Q: The target is a DUF1844 domain-containing protein from a Planctomycetota bacterium: MPEDAQAKAAPEKEPPAGEEEKEMSFEEAVETPEAKFTILVSSLATQVLVSLGQIENPLSKKKEVDLKSARFSIDLLQMLSDKTRGNLTDIEKRYLDGVLYRLRMGYVEASK

The starting nanobody, numbered sequentially along its chain, is: EVQLVESGGGLVQAGGSLRLSCVASGIPLDPSYMAWYRQPPGNERDWVATIFLRRINYADSVKGRFTVSRDNAKNTLYLQMNSLEPEDTATYYCWDILFDIWGQGTLVTVSS

The predicted pose of the binder on its target:
């Protein structure tokens, strides 16, 4: 069963977008973002959006609601807010506060 | 305070190219989860592409013709549209999914 060659059959199971992303991300399309606090915040926030069913789960390819996971990830962001109190730049603090506000609103809406 | 402004739309003949820009102010784009959508006349908004960090995904209808890129220094997201066809006629919007903020759109008209 040489079905590891099945990565080549991915075109019928998955879109071949990875080829274009590969070419674009190295040369012309997308810079690698610098590692910084707002990237950590946005990564956790994206997990909340997935758990709230607002964007597709990347594994299942479906919009699914998991309120426990959403709450856990919101709590992680709140913990970061608490642990970083007094140590964020104005931009970092506004970004984190804005994200937390919007995610909590989304959580409330999804909980109805 | 937070704004997205699209530009670069216009009239182009089939087979032609356009590059759209989405300039963000009030938030950094590089940590954000961004999308391009389009609304053909008299129709609902259709997904075109998403970008998060280095990961880009495209709708099947635009793969191979459209390319997303981001210039972090200019806080600008781009949509390069090649091999345009009349069915690509639409108002194009950028969307910050994380903050749930849309631009006001830029009209692209493709004539035969």
């Amino acid at each position: 069963m040489p079905e590891d060659a099945q990565a080549k059959a991915a075109p019928e199971k998955e879109p071949p977008a990875g080829e274009e992303e590969k070419e674009m991300s190295f040369e012309e399309a997308v810079e690698t973002p610098e590692a910084k606090f707002t990237i950590l915040v946005s990564s956790l926030a994206t997990q909340v959006l997935v758990s709230l069913g607002q964007i597709e789960n990347p594994l299942s390819k479906k919009k699914e609601v998991d309120l426990k996971s959403a709450r856990f990830s919101i709590d992680l962001l709140q913990m970061l807010s608490d642990k970083t109190r007094g140590n964020l730049t104005d931009i970092e603090k506004r970004y984190l506060d804005g994200v937390l506000y919007r995610l909590r609103m989304g959580y409330v809406e999804a909980s109805k | 305070e937070v704004q997205l402004v699209e530009s670069g739309g216009g009239l182009v003949q089939a087979g032609g190219s356009l590059r759209l820009s989405c300039v963000a102010s009030g938030i950094p784009l590089d940590p954000s989860y961004m999308a391009w959508y389009r609304q053909p006349p008299g129709n609902e908004r259709d997904w075109v592409a998403t970008i998060f960090l280095r990961r880009i995904n495209y709708a099947d209808s635009v793969k191979g013709r459209f390319t997303v890129s981001r210039d972090n220094a200019k806080n600008t997201l781009y949509l390069q549209m090649n091999s345009l066809e009349p069915e690509d006629t639409a108002t194009y919007y950028c969307w910050d999914i994380l903050f749930d903020i849309w631009g006001q759109g830029t009209l692209v008209t493709v004539s035969s």

A: Every structure and binding outcome here is computed rather than measured.

Q: What does F52L/L53G/F99P do to the nanobody?

A: Binder F52 touches target S42 and T46, L53 touches target I39, and F99 lies against target Y95, G98 and V99. The step is predicted to impair binding severely. The pose shifts and all three replacements merely graze the target, so lost packing is the likely cause.

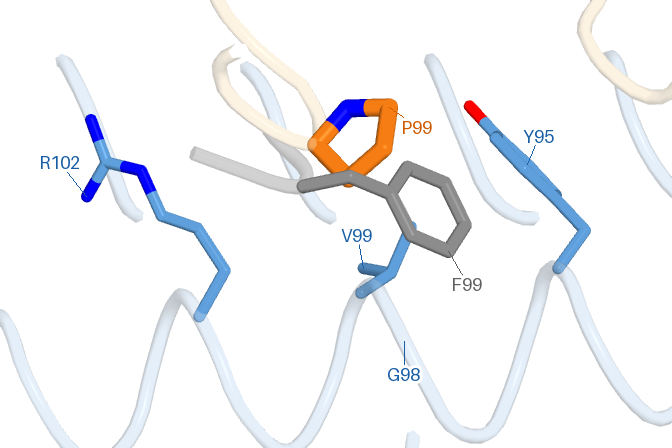
F99P with target Y95, G98, V99 and R102, showing the old side chain in gray, the new in orange and target residues in blue. Here and below, any dashes link polar atoms that lie close in one sampled model; a bond that most other predictions lack is treated as absent in the text.

Q: And L98W, where leucine meets target S42, A45, L49 and V99?

A: The calculation strongly disfavors it. No reliable pose emerges, which suggests that tryptophan is too bulky for this spot.

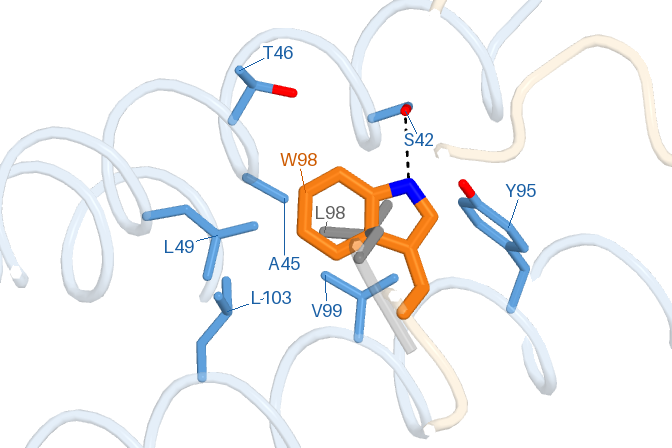
L98W among target S42, A45, L49 and V99.

Q: What about R54S in CDR2, where arginine rests on target T32?

A: It is predicted to be harmless but no help, so the parent sequence stays. Serine only brushes target V30 and T32, implying that the arginine contributes little here.

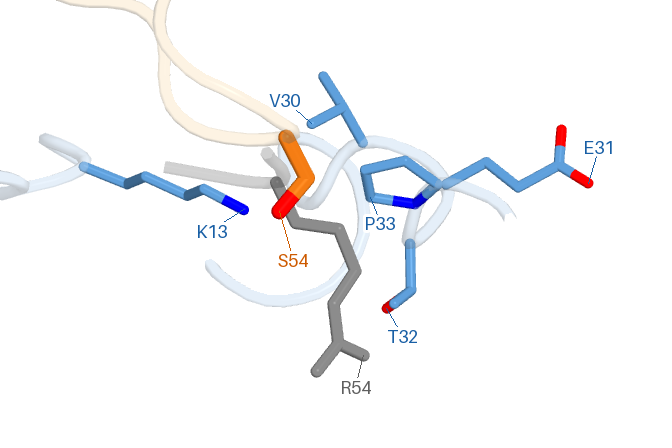
R54S near target V30, E31 and T32.

Q: How does L53G/I56L/L98Q fare?

A: Binder L53 and I56 touch target I39 and V30, respectively, and L98 fills the patch around target A45. This variant is expected to be a much weaker binder. It cannot be placed with confidence. A polar glutamine may suit that largely nonpolar patch poorly, but the edits are not separated.

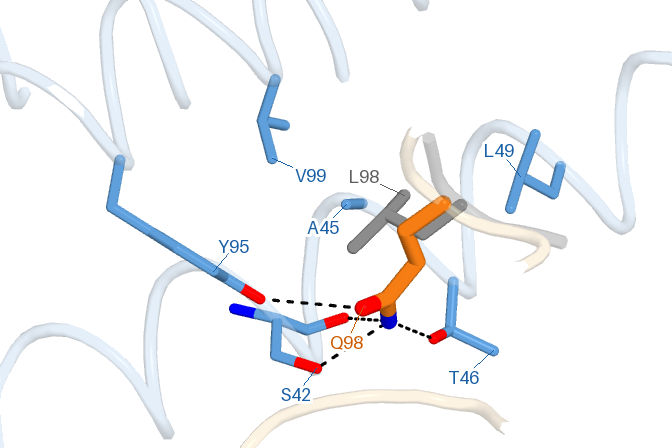
L98Q with target S42, A45, L49 and V99.

Q: F52E/F99Y changes the rings lying on target S42 and Y95. What follows?

A: The pair is predicted to be harmful. Binder Y99 keeps the packing and hydrogen-bonds to the backbone of target Y95, though the bond to target R102 goes. Binder E52 finds no stable partner, making it the likelier culprit.

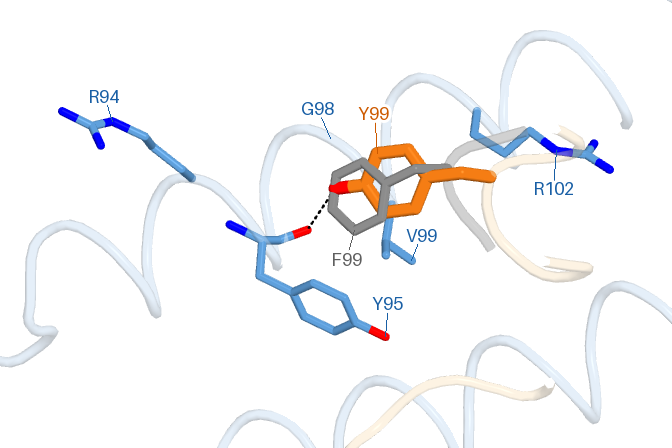
F99Y beside target Y95, G98, V99 and R102.

Q: What happens with P31I/I56T?

A: Binder P31 sits against target T38, I39 and Y95, its backbone bonded to target S42, while I56 touches target V30. The step is heavily disfavored by the calculation. No dependable complex is modelled, so crowding by the larger isoleucine is only a guess.

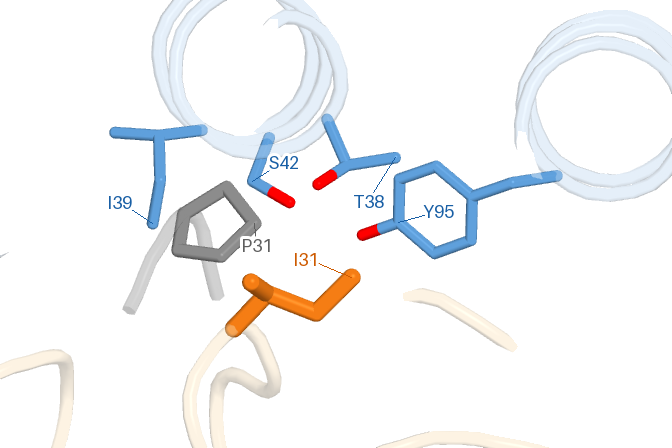
P31I with target T38, I39, S42 and Y95.

Q: And L98I, back at the patch of target S42, A45, L49 and V99?

A: It is predicted to improve binding and joins the parent sequence. Isoleucine touches target S42, and its backbone bonds to target R102. The shifted pose brings binder R54 onto target E31 and binder I97 onto target I55. Branching nearer the backbone may seat CDR3 better while keeping it hydrophobic.

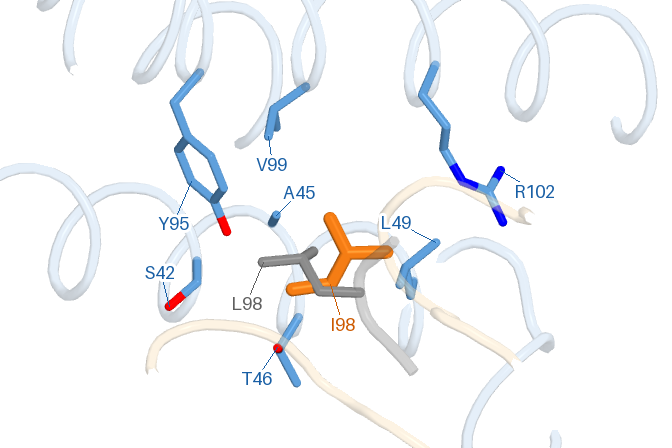
L98I among target S42, A45, L49 and R102.

Q: What about P28R/I98V, given that binder P28 lies on target Y95 and I98 on target S42?

A: A far weaker binder is expected. Binder R28 lands near target K36, positive beside positive, and V98 keeps its backbone bond but loses its packing. Repulsion and an undersized side chain could both contribute.

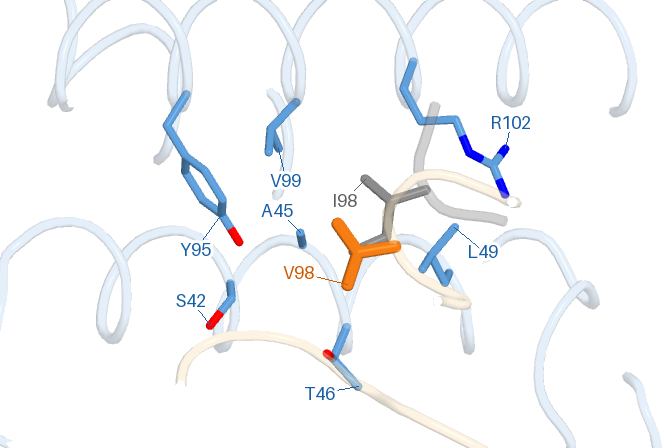
I98V with target S42, A45 and R102.

Q: How does S32A/F52Y compare?

A: Binder S32 only skims target Y95, while F52 covers target S42 and T46. The calculation favors this step, and both edits carry forward. Binder A32 has no lasting contact, but Y52 rests on target S42 and hydrogen-bonds to it and to the backbone of target S43. Binder Y37 and W102 also reach target P11. A ring bearing a hydroxyl plausibly suits this polar stretch of helix, though neither edit is tested alone.

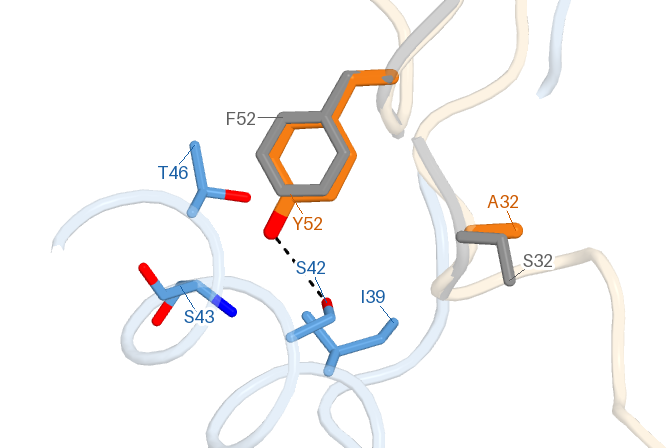
S32A/F52Y near target I39, S42, S43 and T46, with the old binder laid onto the new pose.

Q: Y52V/R54K replaces that tyrosine and an arginine now bonded to target T32. What results?

A: It is predicted to impair binding. Binder K54 forms a salt bridge with target E31, but V52 loses touch with the target and P31 loses its bond to target S42. The new charge pair apparently cannot cover those losses.

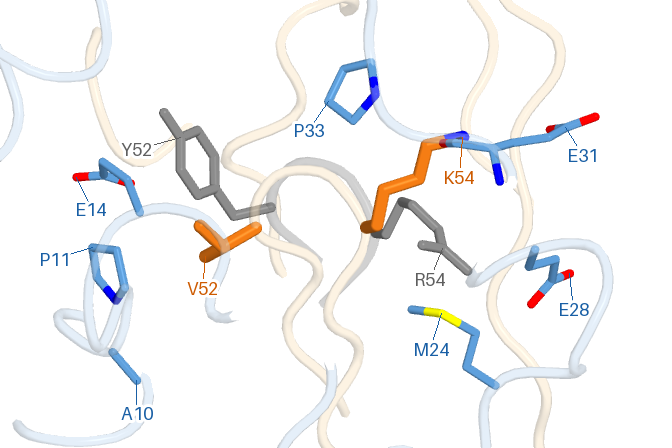
Y52V/R54K with target M24, E28, E31 and P33, the old binder overlaid on the new pose.

Q: And I51T/N57H?

A: Binder I51 hardly reaches target V30, and N57 is just as loose against target A17 and E20. The step is predicted to be neutral and is not kept. Neither replacement holds a contact, consistent with both positions being peripheral.

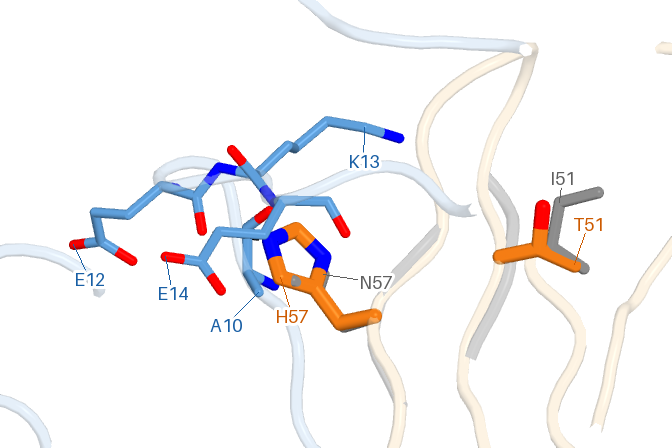
I51T/N57H with target A10, E12, K13 and E14, the old binder superposed on the new pose.

Q: What does D30S/L53R/Y58S do?

A: Binder D30 forms a salt bridge with target K36, L53 lies on target P33 and I39, and Y58 has no regular partner. The calculation disfavors the change. The bridge disappears, R53 retains only target I39, S58 stays unengaged, and the framework contacts with target P11 go. Losing the charge pair and putting a charge on a nonpolar patch may both cost something.

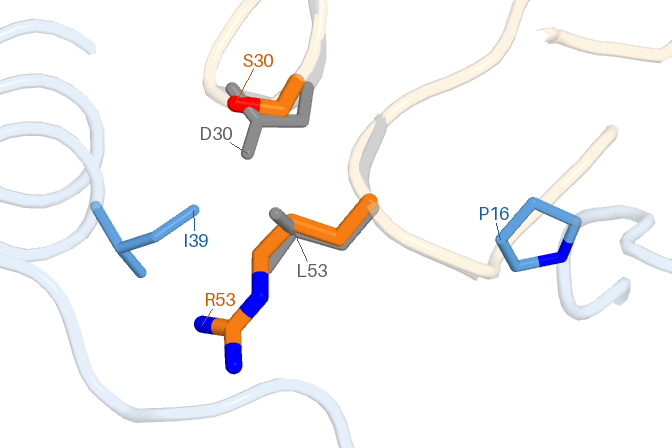
D30S/L53R with target P16 and I39, the old binder laid onto the new pose.

Q: How about Y52D/L53V/D100E?

A: Binder Y52 bonds to target S42 and S43, L53 covers target P33 and I39, and D100 grazes target R102. The step is predicted to be very harmful. Binder V53 keeps both contacts and E100 gains a salt bridge with target R102, but D52 leaves the helix and only brushes target V30. Losing the ring probably outweighs the gain.

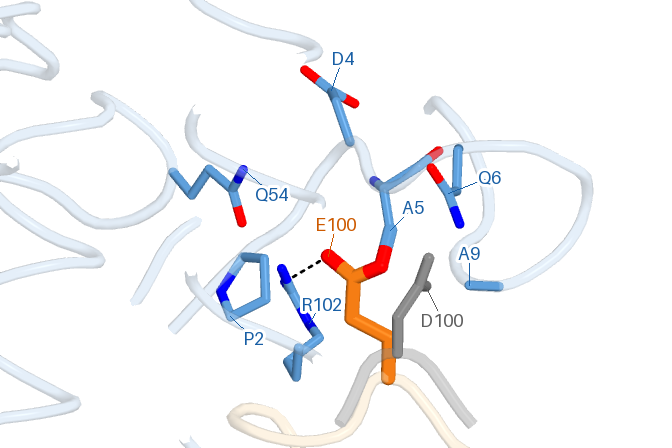
D100E near target Q54 and R102.

Q: And F99L alone, where the ring lies across target Y95, G98 and V99?

A: Predicted binding is greatly impaired. Leucine touches the same three residues, so its own contacts do not explain this. The pose shifts and binder Y52 loses its hold on target S42, suggesting an indirect cost.

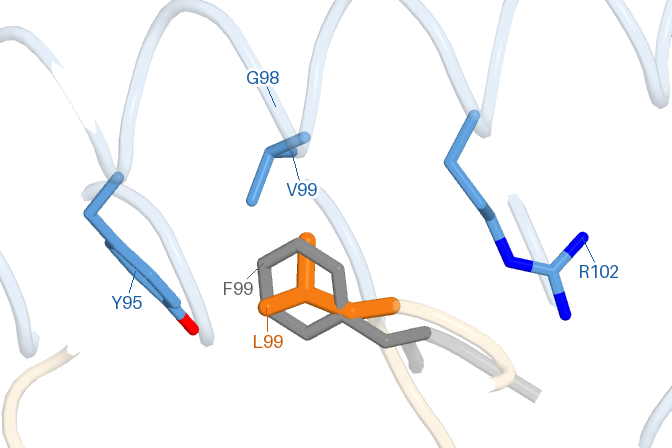
F99L against target Y95, G98, V99 and R102.

Q: What about P31A/Y33R/F99L?

A: Binder P31 touches target T38, I39 and Y95, Y33 touches target T46 and I55, and F99 sits as before. The combination is predicted to be helpful and becomes the parent sequence. Binder A31 keeps target T38, I39 and the backbone bond to S42. Binder R33 hydrogen-bonds to target T46 while still touching I55, and binder L99 retains the ring's partners.

Elsewhere, binder P28 gains target T38 and I91, although Y52 gives up its hydrogen bonds. Since F99L alone is disfavored, one or both CDR1 edits probably reseat the nanobody in a way that accommodates leucine.

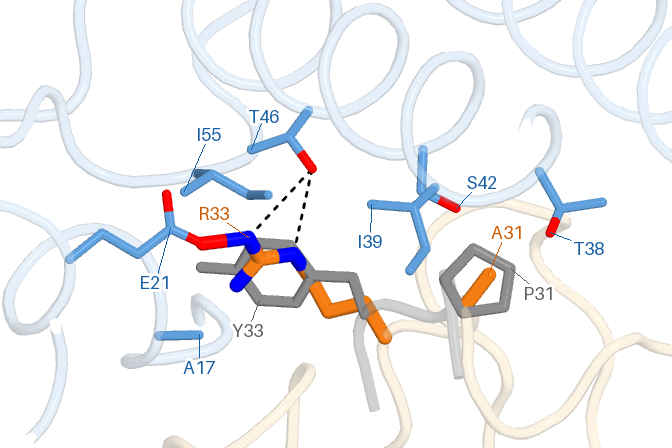
P31A/Y33R with target T38, I39, S42, T46 and I55.

Q: What happens when L53S replaces the leucine on target P33 and I39?

A: A weaker binder is expected. Serine holds neither contact, and a new bond from binder Y52 to target T46 does not compensate. As a single edit, this points fairly directly to a need for nonpolar bulk here.

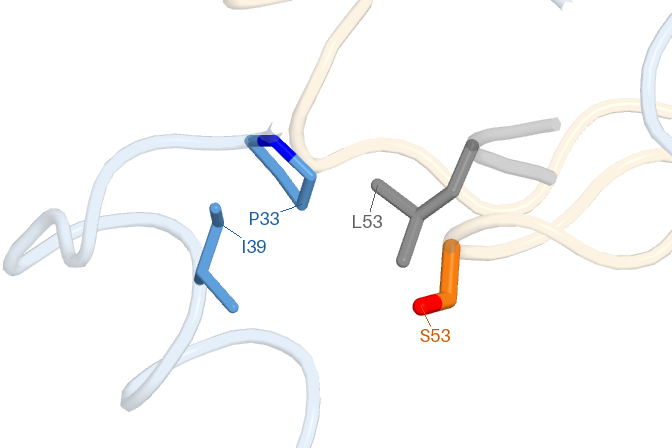
L53S beside target P33 and I39.

Q: And R33V/N57H/I98L?

A: Binder R33 engages target T46 and I55, N57 is free, and I98 now meets target S42, A45 and V99. The step is disfavored by the calculation. Binder V33 scarcely reaches target T46, H57 picks up target E21, and L98 trades target V99 for L49. Both losing the arginine's reach and undoing L98I are plausible causes.

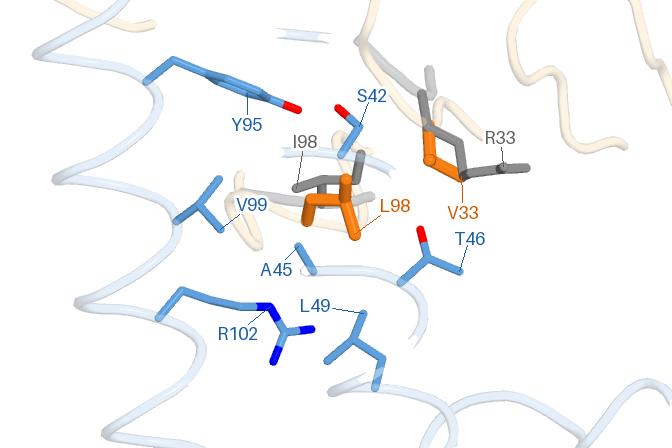
R33V/I98L with target S42, A45, T46, L49 and V99.

Q: How does R54H/I97Q/I98M fare?

A: Binder R54 bonds to the backbone of target E31, the backbones of I97 and I98 bond to target R102, and I98 fills the patch at target A45. The step is predicted to be harmful. Both bonds to target R102 survive, and binder Q97 adds target L49 and I55. However, H54 moves to target T32 and P33 without a hydrogen bond, and M98 swaps target A45 and V99 for Y95. Either loss may matter.

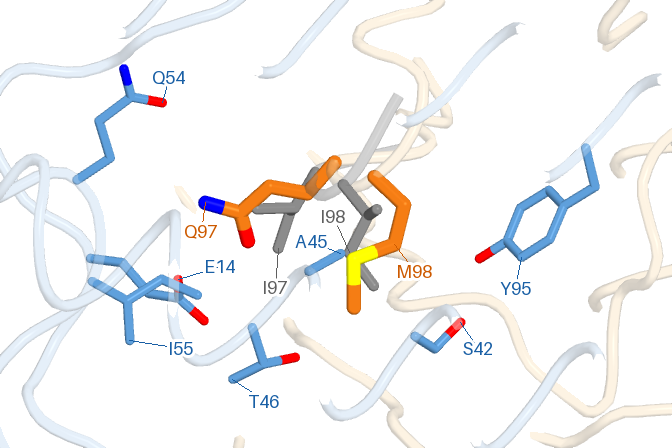
I97Q/I98M among target S42, A45, I55 and Y95.

Q: What about R55S, where arginine only skims target E20 and M24?

A: It is predicted to be harmless, with no gain, and the parent sequence stands. Serine makes no persistent contact, and binder P28 slips off target I91 at little apparent cost.

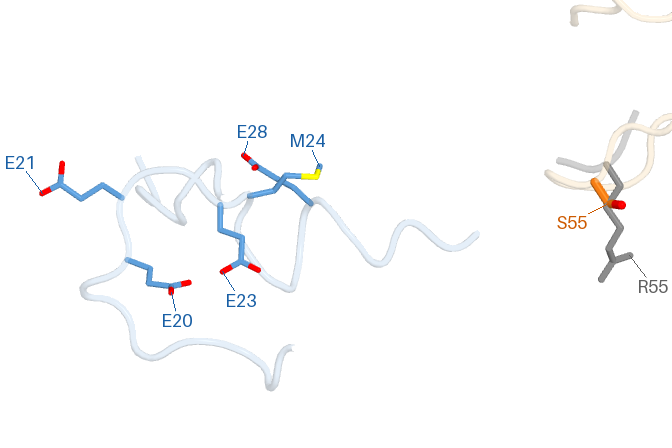
R55S near target E20, E21 and M24.

Q: Which design comes out best overall?

A: The one carrying P31A/S32A/Y33R/F52Y/L98I/F99L has a confidently modelled interface and is expected to be a much stronger binder than the start: EVQLVESGGGLVQAGGSLRLSCVASGIPLDAARMAWYRQPPGNERDWVATIYLRRINYADSVKGRFTVSRDNAKNTLYLQMNSLEPEDTATYYCWDIILDIWGQGTLVTVSS

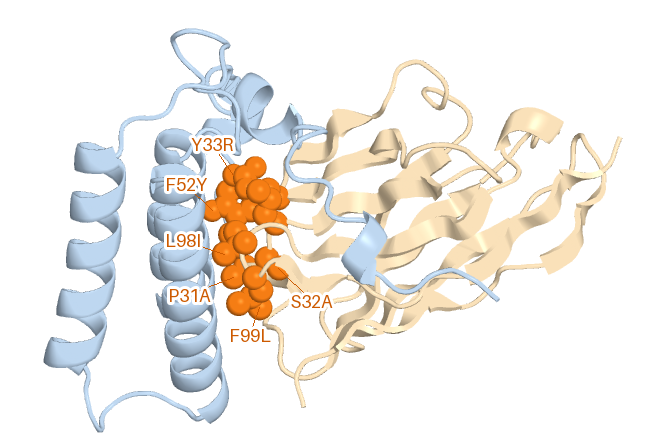
The whole final complex, with the target pale blue, the binder pale orange and side chains that differ from the start as orange spheres.

Q: So what does this target want from a binder?

A: The predictions favor close, mostly nonpolar packing on the helical surfaces around target I39, S42 and Y95. On the binder, that means isoleucine at 98, an aromatic ring at 52 and a hydrophobic residue such as leucine at 53. Position 99 prefers phenylalanine to leucine in a lone swap, while leucine is favored in company with A31 and R33.

Polar contacts frame this packing: binder D30 with target K36, binder R33 with target T46, and the CDR3 backbone with target R102. Binder positions 51, 54, 55 and 57 tolerate some change.

The predictions argue against tryptophan at 98 and serine at 53. Less certainly, because these edits come in groups, they also disfavor removing the ring at 52, putting valine or glutamine at 98, and placing a positive charge beside target K36. Added salt bridges do not rescue the designs that give up the ring at 52.